An arginine on a loop of the target, small ribosomal subunit protein uS3 from Candidatus Aerophobetes, met both helices of a 74-residue minibinder. Beside it lay a patch of proline, glycine and isoleucine, and farther along the site ran helices rich in arginine and lysine.

The target sequence: MGQKVNPRGFRLGITEEWRSRWYEEKNYSHHLHEDFRIRQFLEEKFRRAGVSKIVIERAVNKIRINVFAGRPGIAIGKKGDTIGRVKKDLDKLTGDANVFLNVQEITQPDLDAKLVADKIAFQLQRKTGTKRIVREAITRVMSAGAEGVRITCKGRIAGAEIARKEWMKEGRIPLHTLRAKIDYGCATSHTSYGCIGIKVWIFTGEVLPTLPEEKFDNETSAEKSKLQKSSEG

The starting binder: DPDADEYVREAIAELKEALDLLQDAFERFREAGGKDPELAQDLRLAAHYFSYAGRDLSVRVKVYLEEKEEEANQ

Predicted complex (target, then binder):
Amino acid sequence: MGQKVNPRGFRLGITEEWRSRWYEEKNYSHHLHEDFRIRQFLEEKFRRAGVSKIVIERAVNKIRINVFAGRPGIAIGKKGDTIGRVKKDLDKLTGDANVFLNVQEITQPDLDAKLVADKIAFQLQRKTGTKRIVREAITRVMSAGAEGVRITCKGRIAGAEIARKEWMKEGRIPLHTLRAKIDYGCATSHTSYGCIGIKVWIFTGEVLPTLPEEKFDNETSAEKSKLQKSSEG
Amino acid sequence: DPDADEYVREAIAELKEALDLLQDAFERFREAGGKDPELAQDLRLAAHYFSYAGRDLSVRVKVYLEEKEEEANQ
Repeated sequence: MGQKVNPRGFRLGITEEWRSRWYEEKNYSHHLHEDFRIRQFLEEKFRRAGVSKIVIERAVNKIRINVFAGRPGIAIGKKGDTIGRVKKDLDKLTGDANVFLNVQEITQPDLDAKLVADKIAFQLQRKTGTKRIVREAITRVMSAGAEGVRITCKGRIAGAEIARKEWMKEGRIPLHTLRAKIDYGCATSHTSYGCIGIKVWIFTGEVLPTLPEEKFDNETSAEKSKLQKSSEG
Repeated sequence: DPDADEYVREAIAELKEALDLLQDAFERFREAGGKDPELAQDLRLAAHYFSYAGRDLSVRVKVYLEEKEEEANQ
């Protein structure tokens, strides 16, 4: 969601004043609609590559687009043909805009809840082994270093006549811990017998606490049930 | 169980595709003189995808073998 914050909440390091002037209602509304069309187009064209997020940066005569892909090699294609074709189509979609399209990798795609959800949705569309698909996704997420994962599927699971909700969990998901890093993603699988909704939560660790007053050496160790992860998390 | 076999075969096929894309990216980089930063980035992206496809295959094999063990214990 690359939504612009109002000028008062402008804290993300994007600080150009001409972008603030672009906030005028006419230009702002037009660019929002164009950004939506760009995101929809790119998510469809790069569906096999797996899109986690799309960052769109606008300048007066330039649009810079970074697509973060789980399978970036597929987004490039052989001899660069896929990304080249997408860029040409994107130039047509945006009209006269000067568009720069880049693909970026995701260092740990198995810890990206949206990508995990999208993969499950794709597999459920083609396969009926729901338990195997979910079990494999959980195994992959935990092997990538997650501390917990939860996956929920709702709909006509395995083609059953009656819709139901099933979920599977491994590890812990500390829902009451404000410091927990939980990545959430959802997707919809469009099967021949209806839709299946997929929701994924991935817990990767806790954010280091702010240290306004005291050290966390010995007393933090004494309360190590709230232990922070020692490295990347 | 044909679905279980095909599940693994799909991951093998994906790894083959990732290897082809990696080889293509490497040759393009070399043929351009080994200095083009955009082709270098393409090579990095292809290598990252290959590593991902390998991990995916490893997980699918693990689950596949676990299911075979469960069948043998019944």

That arginine, the target's Arg71, began in a salt bridge with Glu14 on the binder's first helix, with Tyr49 and Tyr52 of the second helix resting against it. Each design below added a mutation to the best design so far. All structures and outcomes here were computed, and none was measured in a lab.

## Design 1: Y49D

Bearing Y49D, the binder was predicted to bind the target more strongly. Tyr49, on the second helix, had lain against the target's Arg71, Gly73 and Ile74. Aspartate gave up Ile74 but formed a salt bridge with Arg71, while the binder's Glu14 gained one with the target's Arg48. A short acidic side chain probably suited this tight, positively charged spot better than a bulky ring. The mutation was kept.

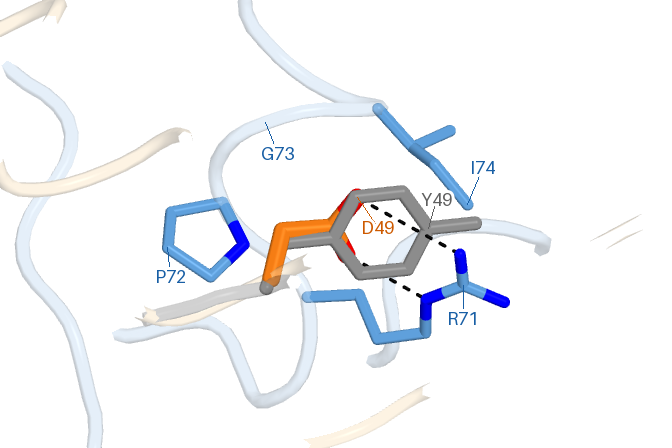
Y49D, with the old side chain in gray, the new one in orange, and the target's Arg71, Pro72, Gly73 and Ile74 in blue. Here and below, any dashes link polar atoms that lie close in one sampled model; only those that persist from model to model count as bonds in the text.

## Design 2: Y7V

The computed effect of Y7V was neutral for binding. On the first helix, Tyr7 had touched the target's Thr128, Arg132 and Ile133 and hydrogen-bonded to Glu136. The smaller valine only grazed Arg132 and Glu136. A new hydrogen bond from the binder's Tyr52 to the target's Asp110 may have offset the loss. Tyrosine stayed.

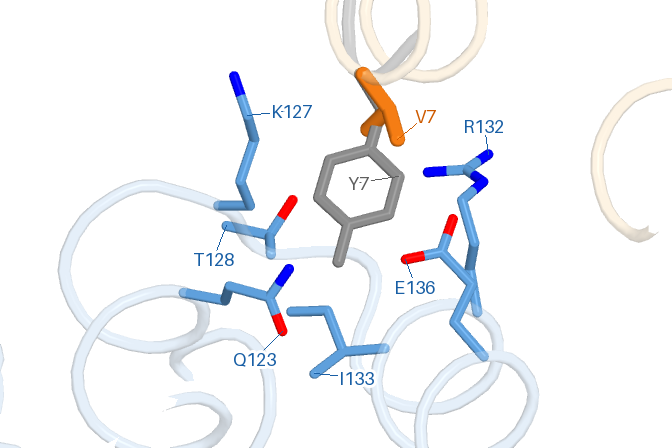
Y7V beside the target's Thr128, Arg132, Ile133 and Glu136.

## Design 3: A4Y

With A4Y, predicted binding weakened. Ala4, early in the first helix, had just brushed the target's Arg132, and tyrosine made fuller contact with it. However, the binder's Tyr7 lost touch with the target's Arg132 and Thr128, suggesting that the new ring competed with its neighbor for the same surface. The mutation was dropped.

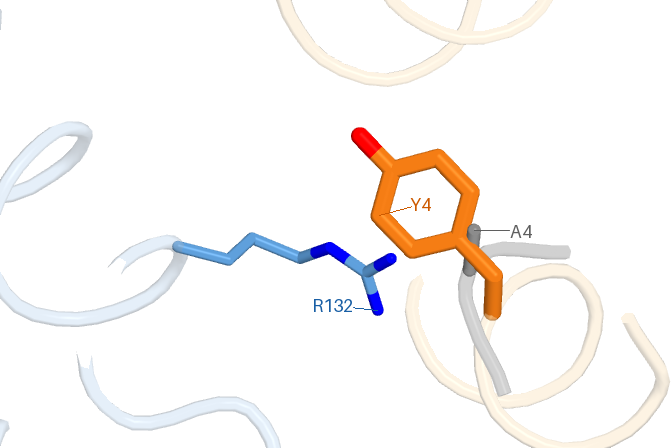
A4Y next to the target's Arg132.

## Design 4: A46L

For the A46L variant, the prediction was a large loss of binding relative to the best design so far. Ala46, on the second helix, had lightly touched the target's Gly73. With leucine, the binder could not be placed reliably on the target, so there were no new contacts to interpret. Possibly the gap had room for little more than a methyl group. Alanine remained.

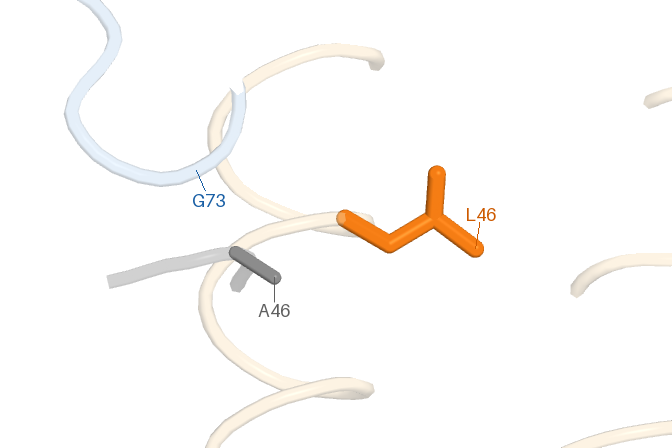
A46L and the target's Gly73.

## Design 5: D3E

Carrying D3E, the binder was expected to bind with about the same strength. Asp3, in the loop before the first helix, had skimmed the target's Arg132. Glutamate reached Lys127 and Gly129 as well, but just as faintly. Trading one acid for another at this loose edge seemed to matter little, and aspartate was retained.

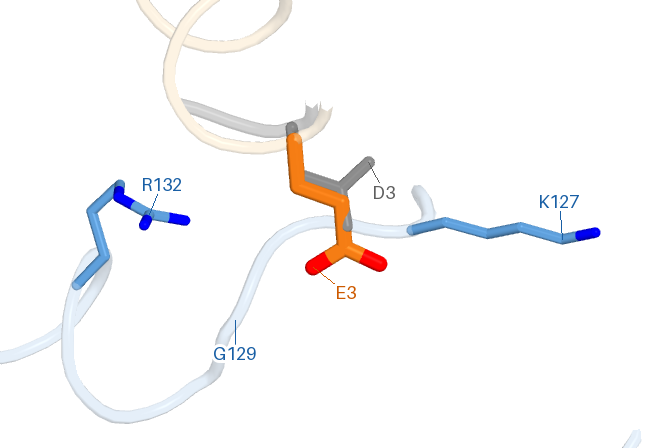
D3E near the target's Lys127, Gly129 and Arg132.

## Design 6: V59L

V59L came out neutral for modelled binding. Val59, on the second helix, had sat against the target's Glu136, Thr139 and Arg140, whereas leucine touched only Arg140. Meanwhile, the binder's Asp49 exchanged its salt bridge with the target's Arg71 for hydrogen bonds to the backbone of Gly73 and Ile74. These shifts may have balanced out. Valine stayed.

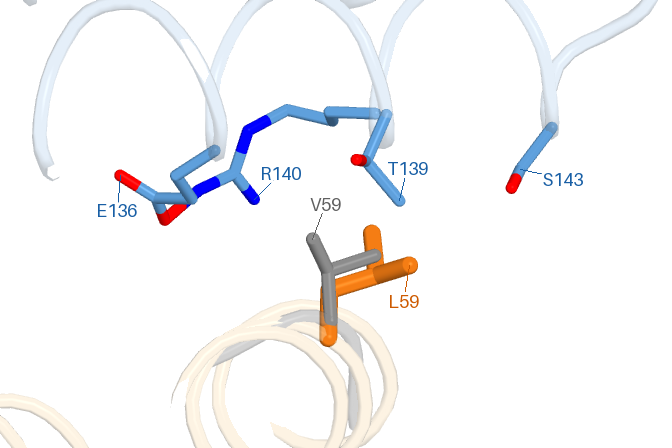
V59L with the target's Glu136, Thr139, Arg140 and Ser143.

## Design 7: E6L

With E6L, predicted binding improved. Glu6, on the first helix, had made no lasting contact, but leucine settled against the target's Lys127. The binder's Tyr7 joined it there, though it lost its hydrogen bond to the target's Glu136, and the binder's Tyr52 gained one to the target's Asp110. Lysine carries its charge on a long hydrocarbon stem, which plausibly gave leucine a nonpolar surface to cover. E6L was carried forward with Y49D.

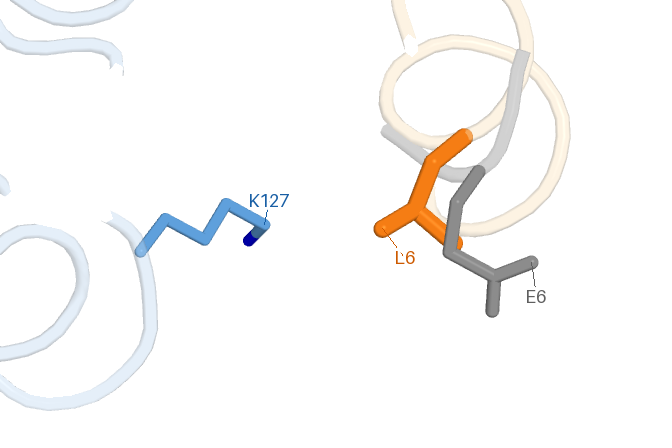
E6L beside the target's Lys127.

## Design 8: E67N

The E67N variant showed a loss in computed binding against the best design so far. Glu67, late in the second helix, had formed salt bridges with the target's Arg132 and Arg135. Asparagine, shorter and uncharged, managed only a hydrogen bond to Arg135. These arginines appeared to prefer a full negative charge within reach, and glutamate was kept.

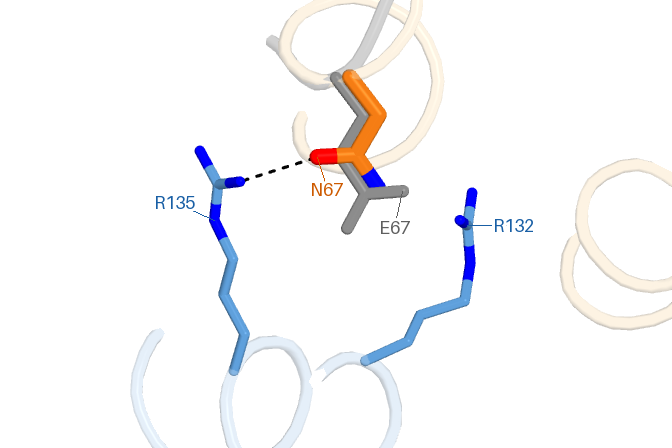
E67N with the target's Arg132 and Arg135.

## Design 9: L45R

Bearing L45R, the binder was predicted to hold the target less strongly. Leu45, on the second helix, had nestled against the target's Pro72, Ile76 and Glu105. Arginine still touched Pro72 and Ile76 and hydrogen-bonded to the backbone of Val103, but it formed no salt bridge with Glu105. Placing a charge on this largely nonpolar patch probably cost more than the hydrogen bond returned. The mutation was discarded.

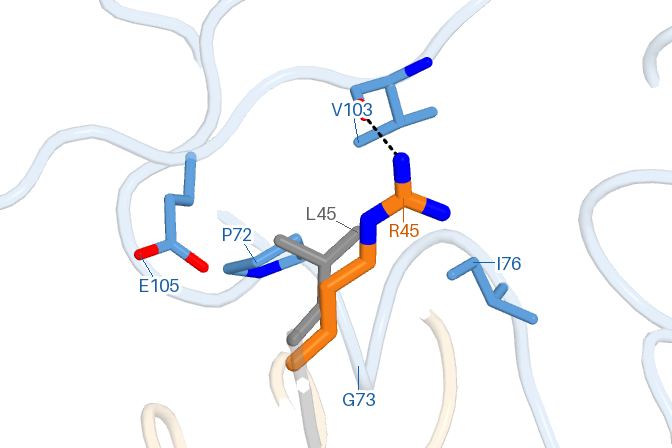
L45R among the target's Pro72, Ile76, Val103 and Glu105.

## Design 10: A18Q

The modelled effect of A18Q was unfavorable for binding. Ala18, on the first helix, had been in faint contact with the target's Arg71, and glutamine leaned on Ile74 instead. Elsewhere, salt bridges from the binder's Glu10 and Arg44 to the target's Lys127 and Glu105, respectively, disappeared as other contacts formed. The longer side chain may have nudged the binder, though the contacts gave no clear cause. Alanine stayed.

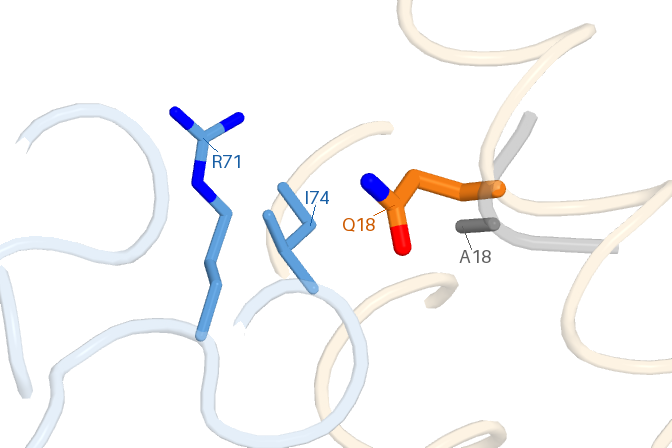
A18Q near the target's Arg71 and Ile74.

## Design 11: A53Q

With A53Q, binding was expected to weaken. Ala53, on the second helix, had no consistent partner on the target. Glutamine reached the target's Arg71, but the binder's Tyr52 lost its own contact with that arginine. The newcomer may have displaced a more useful interaction, and it was not kept.

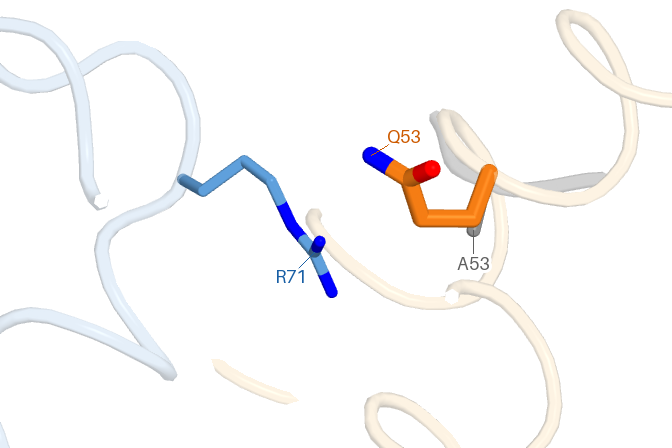
A53Q and the target's Arg71.

## Design 12: D56H

For the D56H variant, predicted binding fell short of the best design so far. Asp56, midway along the second helix, had made salt bridges with the target's Lys119 and Arg140. Histidine lay against Arg140 and hydrogen-bonded to it, but the salt bridges were gone. A mostly neutral ring was probably a poor substitute for an acid between positive charges. Aspartate remained.

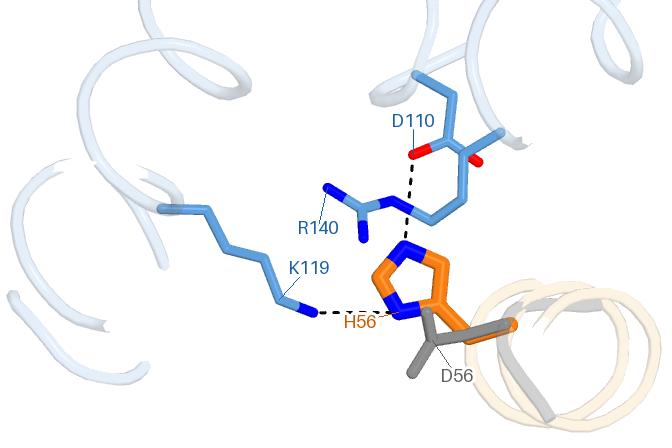
D56H with the target's Asp110, Lys119 and Arg140.

## Design 13: E10D

Carrying E10D, the binder bound with essentially unchanged strength in the prediction. Glu10, on the first helix, had a salt bridge with the target's Lys127, and aspartate preserved it. The flexible lysine could apparently meet an acid of either length. With nothing gained, glutamate stayed.

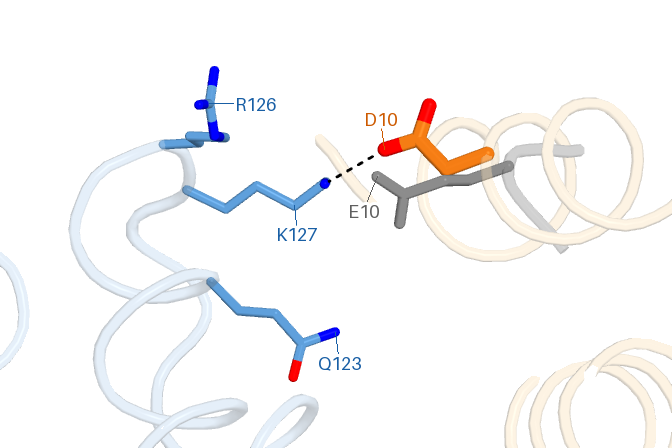
E10D beside the target's Gln123, Arg126 and Lys127.

## Design 14: R60M

R60M was unfavorable for computed binding. Arg60, on the second helix, had sat near the like charges of the target's Lys119 and Arg140, but it also formed a salt bridge with Glu136. Methionine removed both the repulsion and the bridge while still touching Glu136, and the binder's Tyr52 lost a hydrogen bond to the target's Lys119. The lost attractions seemingly outweighed the relief, and arginine was retained.

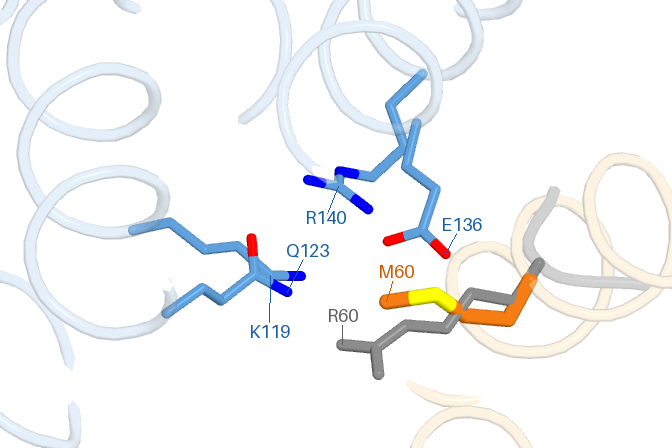
R60M among the target's Lys119, Gln123, Glu136 and Arg140.

## Design 15: D49E

With D49E, predicted binding weakened sharply. Like Asp49, glutamate on the second helix touched the target's Arg71 and formed a salt bridge with it, and it also met Gly73. Elsewhere, the binder's Tyr52 no longer rested against the target's Asp110. The contacts did not explain so large a drop, but since both tyrosine and glutamate fared worse than aspartate here, a short side chain may have been important. Aspartate stayed.

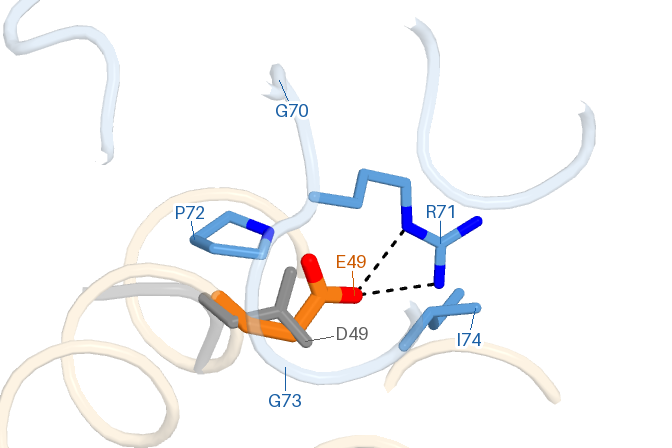
D49E alongside the target's Gly70, Arg71, Pro72, Gly73 and Ile74.

## Design 16: L45F

For the L45F variant, the result was a gain in predicted binding over the best design so far. Phenylalanine, on the second helix, kept leucine's contacts with the target's Pro72, Ile76 and Glu105 and extended to Val103. The binder's His48 also gained a hydrogen bond to the backbone of the target's Gly70. The broad ring likely covered more of the nonpolar patch without the charge that arginine had brought. The mutation was kept.

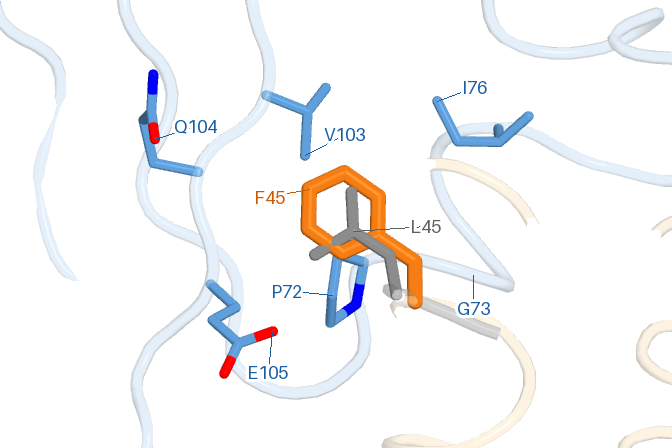
L45F among the target's Pro72, Ile76, Val103 and Glu105.

## The final design

The best design overall was E6L+L45F+Y49D. It was predicted to bind far better than the starting binder, and its interface was modelled with confidence.

Its sequence: DPDADLYVREAIAELKEALDLLQDAFERFREAGGKDPELAQDLRFAAHDFSYAGRDLSVRVKVYLEEKEEEANQ

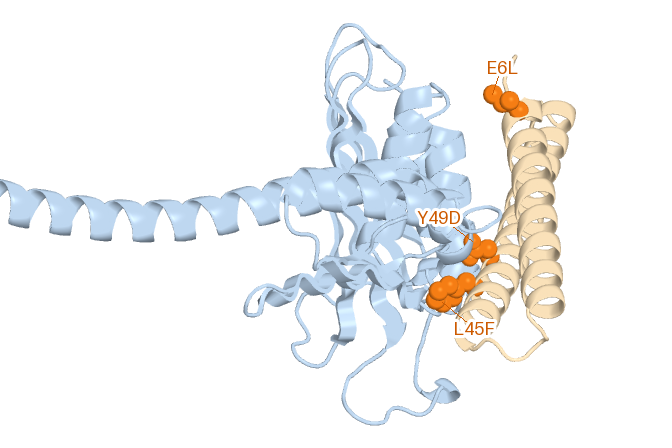
The whole final complex, with the target in pale blue, the binder in pale orange, and the side chains changed by E6L+L45F+Y49D as orange spheres.

## What this target wants

Around the target's Arg71, the predictions favored a close fit. Binder position 45 did best with an aromatic ring over the target's Pro72, Ile76 and Val103. Binder position 49 did best with aspartate, which in the final model touched the target's Arg71 and hydrogen-bonded to the backbone of Gly73 and Ile74. Its earlier salt bridge was absent there, another hint that fit mattered as well as charge.

Along the target's helices, the predictions favored paired charges: an acid at binder position 56 for Lys119 and Arg140, another at 67 for Arg132 and Arg135, and arginine at 60 for Glu136. The target's Lys127 was served by leucine at binder position 6 and either acid at 10. Binder positions 3, 7 and 59 tolerated the replacements tried.

The changes to avoid, by these predictions, were enlarging the binder's alanines at 4, 18, 53 and especially 46, lengthening the acid at 49, putting a positive charge at 45, and removing the charge at 56, 60 or 67.